Mutating a nanobody against a MarR family regulator

The target is a MarR family EPS-associated transcriptional regulator from Comamonadaceae, possibly one domain of it: MTAIAPFAAANVDAAAADQALHLEIHFKVMGLLQAKPDMSQRQMAKALGLSLGKTNFCVQALLAKGWLKLQNFSGNANKQAYAYLLTPEGIANKAQLTTRFLQRKQQEYVLLKAEIEALQREASSALQSHQSQP

Our starting nanobody, numbered sequentially along the chain: EVQLQASGGGLVQAGGSLRLSCAASRSISKIIIMGWYRQAPGKQRELVASITDDGEANYPDSVKGRFAISRDNAENTVYLQMNSLKPEDTAVYYCNTINEDDEQFWGQGTQVTVSS

Folding the sequences together gives this model.
């Protein structure tokens, strides 16, 4: 079942797959921080099932893109409250990623559904052959 | 009082190597992440390497395979070995630590200049 990528067998496939993984992680982190901006990186890592190192890498990438900003907390009496706020650019990009991610998942669903139906037919054929044996 | 002291920057020709080091004050309790960041003029500060207390290292694609981070937990010191340097690596390099309470500490920075 390789109907989707007849032309992208070259050096772009590995880079595109890695970029897609990075975008998915970025989307999940932004969703978490949109709901609770004061989560620590350790809390984020646990909530997402990611290593602390991967989580830090993603948070810093989002800060560098200008999609997050770090709330200045050092002047507050509570020394431990850091917040990662989505910027207007971050909110817009998260919305765009949501739409693109949904579209890709819908396409994957169609292909996966076809594959499952094919396997169900094969399983029914194999079972019918097995049961007709004496 | 300076809590993070970075050193090892300088001028190097393209293709060369530098080793940065950063010693963290003993007053910073239980450091869980140490990292190196860089900032070129007019750009946002970006992560170039991080290492956790259990030794997990992470790098962006732009430096992967060329830079290596390591840490000496006994001396609260983090190192960045930079090989195959390119003019694009020219920036001020900062070390950063994050402790068990999620407090972040930043060094003053050390200039790295890569000439062609």
């Amino acid at each position: 079942m390789t109907a989707i990528a007849p032309f992208a067998a070259a050096n772009v496939d590995a880079a595109a797959a890695d970029q897609a993984l990075h975008l998915e992680i970025h989307f999940k982190v932004m969703g978490l921080l949109q709901a609770k901006p004061d989560m620590s990186q350790r809390q984020m890592a646990k909530a997402l099932g990611l290593s602390l190192g991967k989580t830090n890498f993603c948070v810093q990438a989002l800060l560098a893109k200008g999609w997050l900003k770090l709330q200045n907390f050092s002047g507050n009496a509570n020394k431990q409250a850091y917040a990662y706020l989505l910027t207007p650019e971050g909110i817009a990009n998260k919305a765009q990623l949501t739409t693109r991610f949904l579209q890709r998942k819908q396409q994957e669903y169609v292909l996966l559904k076809a594959e499952i139906e094919a396997l169900q037919r094969e399983a029914s054929s194999a079972l019918q052959s097995h049961q007709s044996q004496p | 009082e300076v809590q993070l002291q970075a050193s090892g920057g300088g001028l190097v020709q393209a293709g060369g190597s530098l080793r940065l080091s950063c010693a963290a004050s003993r007053s910073i309790s239980k450091i869980i992440i140490m990292g190196w960041y860089r900032q070129a003029p007019g750009k946002q500060r970006e992560l170039v390497a991080s290492i956790t207390d259990d030794g997990e290292a992470n790098y962006p694609d732009s430096v992967k395979g060329r830079f290596a981070i390591s840490r000496d937990n006994a001396e609260n010191t983090v190192y960045l070995q930079m090989n195959s340097l390119k003019p694009e690596d020219t920036a001020v390099y900062y070390c950063n630590t994050i402790n068990e309470d999620d407090e972040q500490f930043w060094g003053q920075g050390t200039q790295v200049t890569v000439s062609s």

Every structure and binding effect we discuss is predicted from modelled interfaces, and none is measured.

1. We begin with S to N at position 50 and Y to F at position 59, which together are predicted to hurt binding. In the binder's CDR2, S50 only grazes target N56, whereas asparagine hydrogen-bonds to it and to the backbone of target G53. Either ring at 59 just brushes target F57. These contacts don't explain the loss, and the starting sequence remains our working design.

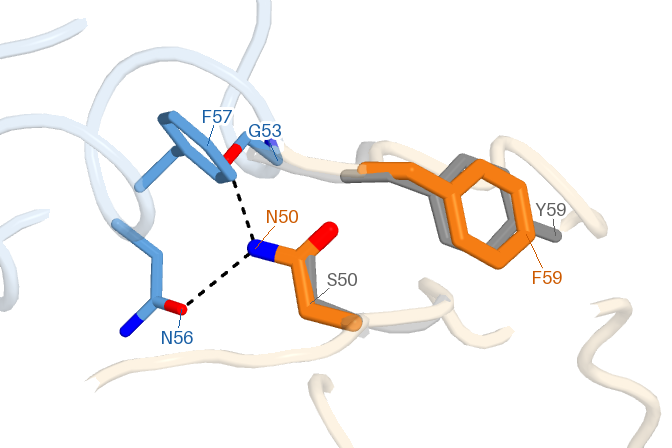
S to N at position 50 and Y to F at position 59, with old side chains gray, new ones orange, and target G53, N56 and F57 blue. Here and below, any dashes link polar atoms that lie close in one sampled model; the discussion ignores those that don't recur across predictions.

2. I to D at position 32, N to Y at position 58 and E to Y at position 103: predicted binding improves over the working design. In CDR1, D32 keeps the contact with target L52 and adds a salt bridge to target R42. Y58 extends its predecessor's contact with target F57 to Q60. In CDR3, Y103 lies against target K79 and A81, where glutamate hardly reached target Y82. Charge pairing and broader aromatic surfaces may both help, but the pose also shifts, and we cannot divide the credit. We keep all three.

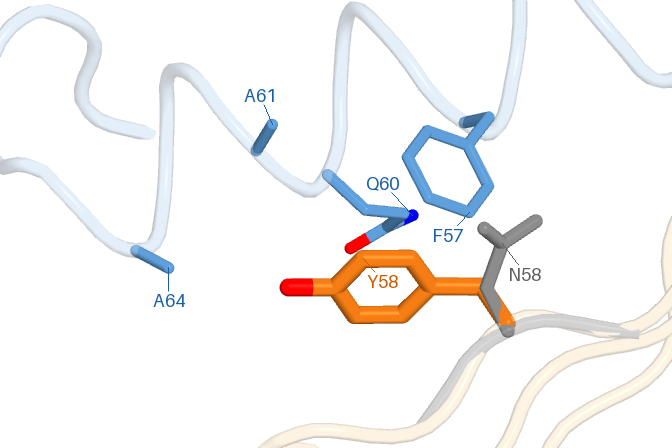
N to Y at position 58 near target F57, Q60, A61 and A64, with the old binder laid onto the new pose.

3. After D to N at position 32, S to N at position 50 and Y to K at position 58, modelled binding deteriorates sharply. This mutant cannot be placed reliably on the target. Losing the charge facing target R42 and the ring against target F57 is a plausible cause, but only an inference. We discard it.

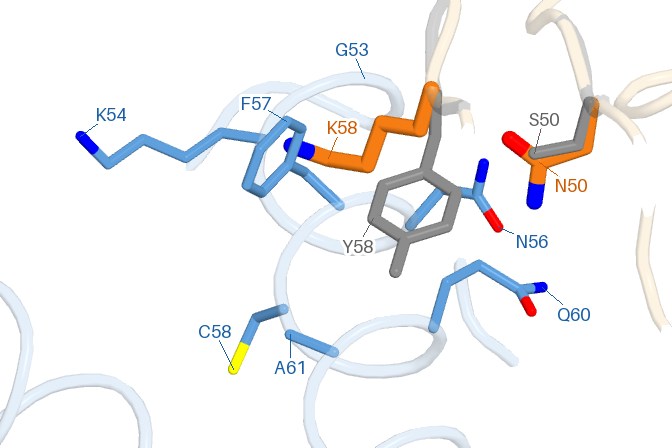
Y to K at position 58 and S to N at position 50, laid onto the earlier pose near target G53, N56, F57 and Q60.

4. Consider Q to W at position 104, which is expected to improve binding. Glutamine hydrogen-bonds to target N72 and touches Y82. Tryptophan gives up that bond but nestles against target L70, Y82 and Y84, while the backbone bond to target Q80 survives. A large ring probably suits this hydrophobic, aromatic patch. W104 joins the working design.

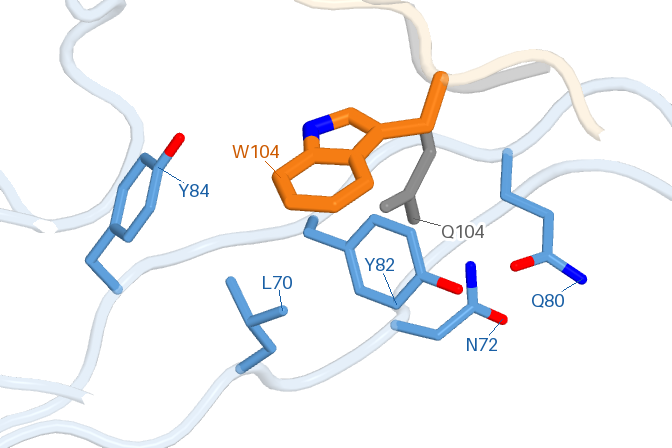
Q to W at position 104, with target L70, N72, Q80, Y82 and Y84.

5. The computed outcome of I to L at position 33 is a loss. The side chain stays against target N56 but trades target Q41 for L52. Nearby, binder T52 loses contact with target L52 and N56, and binder D53 loses its salt bridge to target R42. Moving the branch point may disturb these neighbours. We stay with the working design.

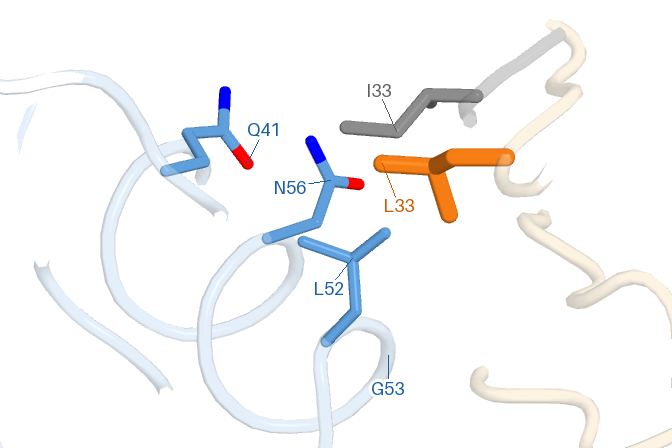
I to L at position 33, with target Q41, L52, G53 and N56.

6. With T to N at position 52 and E to F at position 100, affinity is predicted to decrease. Threonine touches target L52, G53 and N56; asparagine retains only G53. Phenylalanine leans on target R42, where glutamate merely skimmed target S40, but binder D32 and D53 both lose their salt bridges to that arginine. The ring seems poor compensation, and we keep neither mutation.

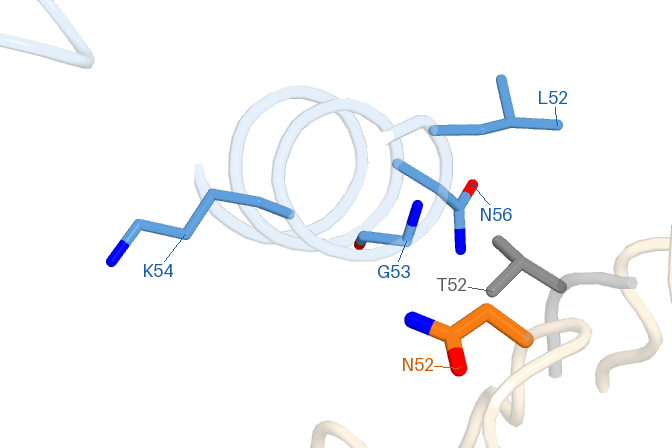
T to N at position 52, with target L52, G53, K54 and N56.

7. Next we evaluate D to I at position 32 with W to Q at position 104, which greatly hurts predicted binding. Both restore starting residues. Isoleucine touches target R42 and L52 but cannot pair with a charge, and binder D53's salt bridge goes too. Glutamine holds target Q80 and Y82 but lets go of L70 and Y84. Both losses probably matter, so D32 and W104 stay.

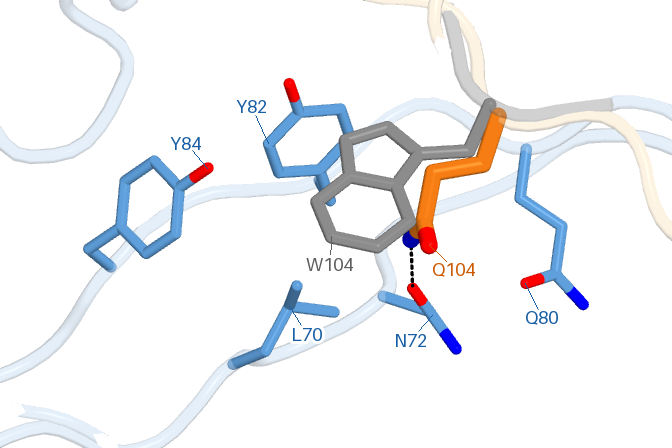
W to Q at position 104, with target L70, N72, Q80, Y82 and Y84.

8. A to Y at position 57: computed binding holds about steady. Alanine scarcely meets target F57, while tyrosine reaches A5 and P6 near the target's N terminus. That extra contact apparently adds little, and we keep alanine.

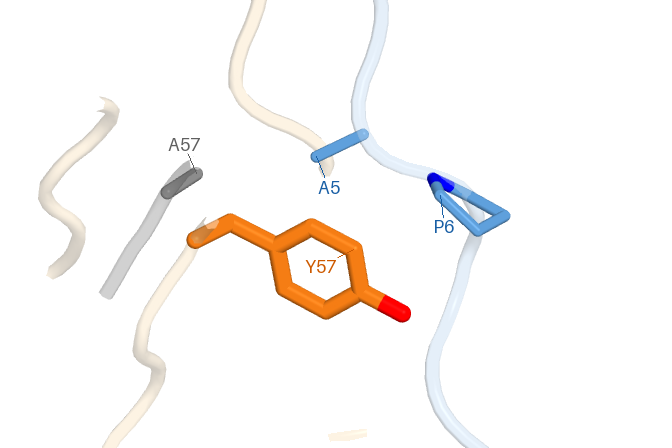
A to Y at position 57, with target A5 and P6.

9. After D to Y at position 32 and Y to E at position 58, predicted binding deteriorates greatly. Y32 touches target R42 and L52 without the salt bridge. E58 meets target G53 and pairs with K54, but abandons target F57, Q60 and A61. The new salt bridge seems unable to replace what is lost, and we move on without this mutant.

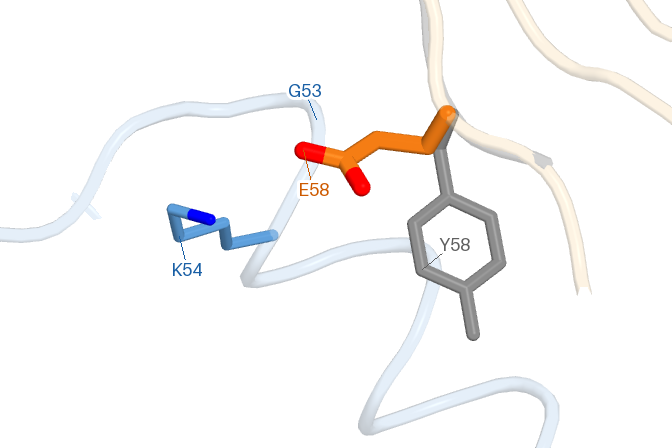
Y to E at position 58 near target G53 and K54, with the old binder laid onto the new pose.

10. Consider I to L at position 33 with I to Y at position 98, which improves modelled binding. I98 has no lasting target contact, whereas tyrosine fits against target Q41, R42 and L52 and hydrogen-bonds to the backbone of the first two. L33 keeps target N56 but loses Q41. The pose shifts, bringing framework Y37 against target N56 and Q60, and framework L47 against target F57. Since L33 alone is unfavorable in mutant 5, the gain points to Y98. Both are carried forward.

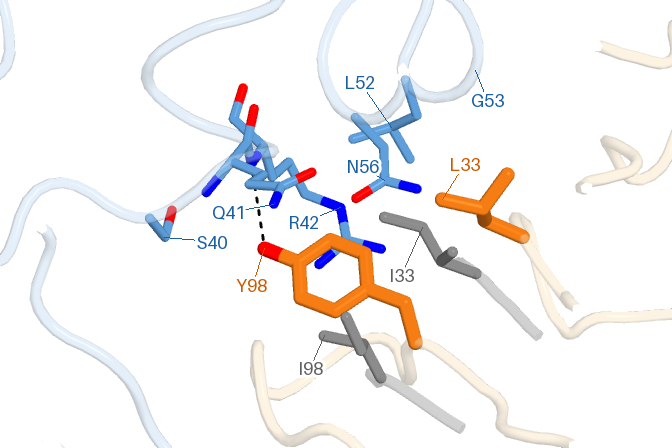
I to L at position 33 and I to Y at position 98, with target Q41, R42, L52 and N56.

11. The predicted outcome of E to D at position 100 with F to G at position 105 is a large loss. In the working design, E100's backbone bonds to target R42 and F105 rests on target K79. The mutant yields no trustworthy arrangement. Glycine removes the ring and may loosen CDR3, though we cannot separate the mutations. We drop both.

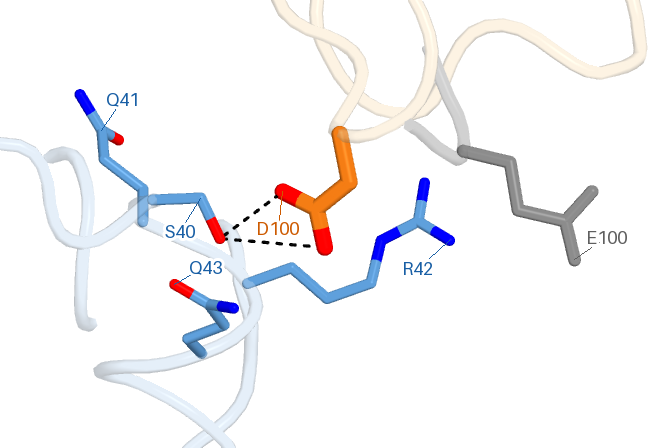
E to D at position 100, with target S40, Q41, R42 and Q43.

12. With Y to M at position 98 and Y to Q at position 103, affinity is expected to fall. Methionine still touches target R42 and L52 but loses tyrosine's bonds to the target backbone. Q103 gains a hydrogen bond to target K79 while leaving Q80 and A81. Either missing ring could matter, so both tyrosines remain.

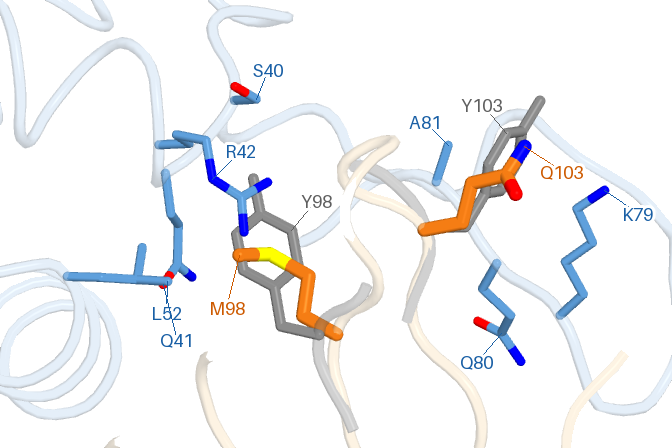
Y to M at position 98 and Y to Q at position 103, with target Q41, R42, L52, K79, Q80 and A81.

13. We evaluate F to W at position 105, which neither clearly helps nor hurts predicted binding. Both rings lie against target K79. Binder W104 picks up target N56, while binder E100 loses its backbone bond to target R42. The bigger ring appears to offer no net advantage, and phenylalanine stays.

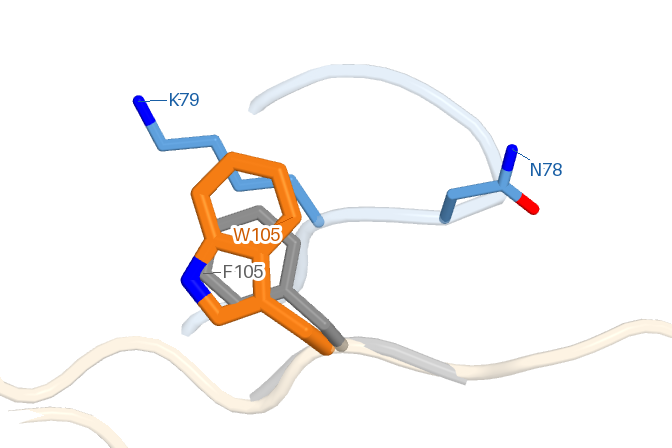
F to W at position 105, with target N78 and K79.

14. Y to Q at position 98: computed binding deteriorates versus the working design. Glutamine only brushes target Q41 and Y84, losing tyrosine's packing and hydrogen bonds. The pose shifts, and the Y37 and L47 contacts gained in mutant 10 disappear. This single mutation suggests that polarity alone is insufficient here. We retain tyrosine.

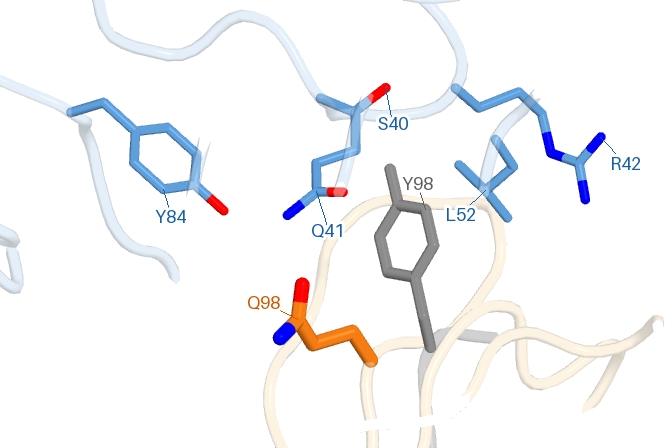
Y to Q at position 98, with target S40, Q41, R42, L52 and Y84.

15. After L to Y at position 33 and Y to V at position 98, modelled binding weakens. Y33 exchanges leucine's contact with target N56 for hydrogen bonds to target Q41 and Y84, but valine makes no stable contact. The pose shifts, and the same framework contacts vanish. Tyrosine at 33 apparently cannot stand in for tyrosine at 98, so we set this mutant aside.

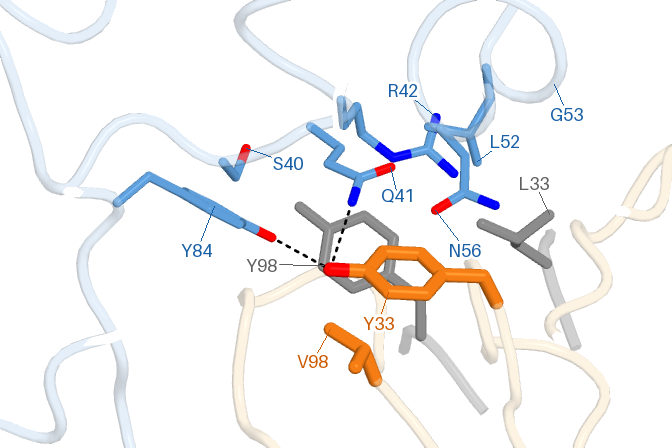
L to Y at position 33 and Y to V at position 98, with target Q41, R42, L52, N56 and Y84.

Our best design is mutant 10, carrying D32, L33, Y58, Y98, Y103 and W104, with a confidently modelled interface and far better predicted binding than the start: EVQLQASGGGLVQAGGSLRLSCAASRSISKIDLMGWYRQAPGKQRELVASITDDGEAYYPDSVKGRFAISRDNAENTVYLQMNSLKPEDTAVYYCNTYNEDDYWFWGQGTQVTVSS

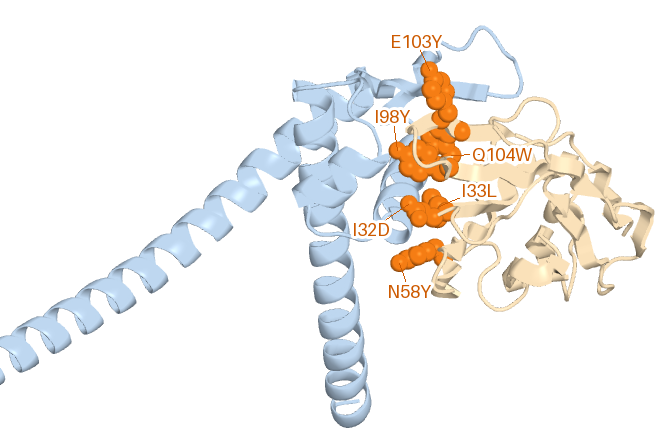
The final complex, with the target pale blue, the binder pale orange and side chains that differ from the start as orange spheres.

So what does this target want? Around its Q41, R42 and L52, the predictions favor tyrosine at binder position 98, supplying both packing and hydrogen bonds, and an acid at 32 to pair with the arginine. Along the target strand from K79 to Y82, they favor aromatic residues at binder positions 103 to 105, particularly tryptophan at 104, with either phenylalanine or tryptophan at 105. Against the target helix bearing F57, they favor binder Y58, supported by framework Y37 and L47. The evidence is firmest for Y98 and W104, whose effects are isolated; D32, Y58 and Y103 change only alongside other mutations.

The predictions disfavor mutants that lose the charge pairing with target R42 or replace these rings with smaller or charged side chains. An added hydrogen bond or salt bridge, as mutants 1 and 9 show, is no guarantee of better predicted binding.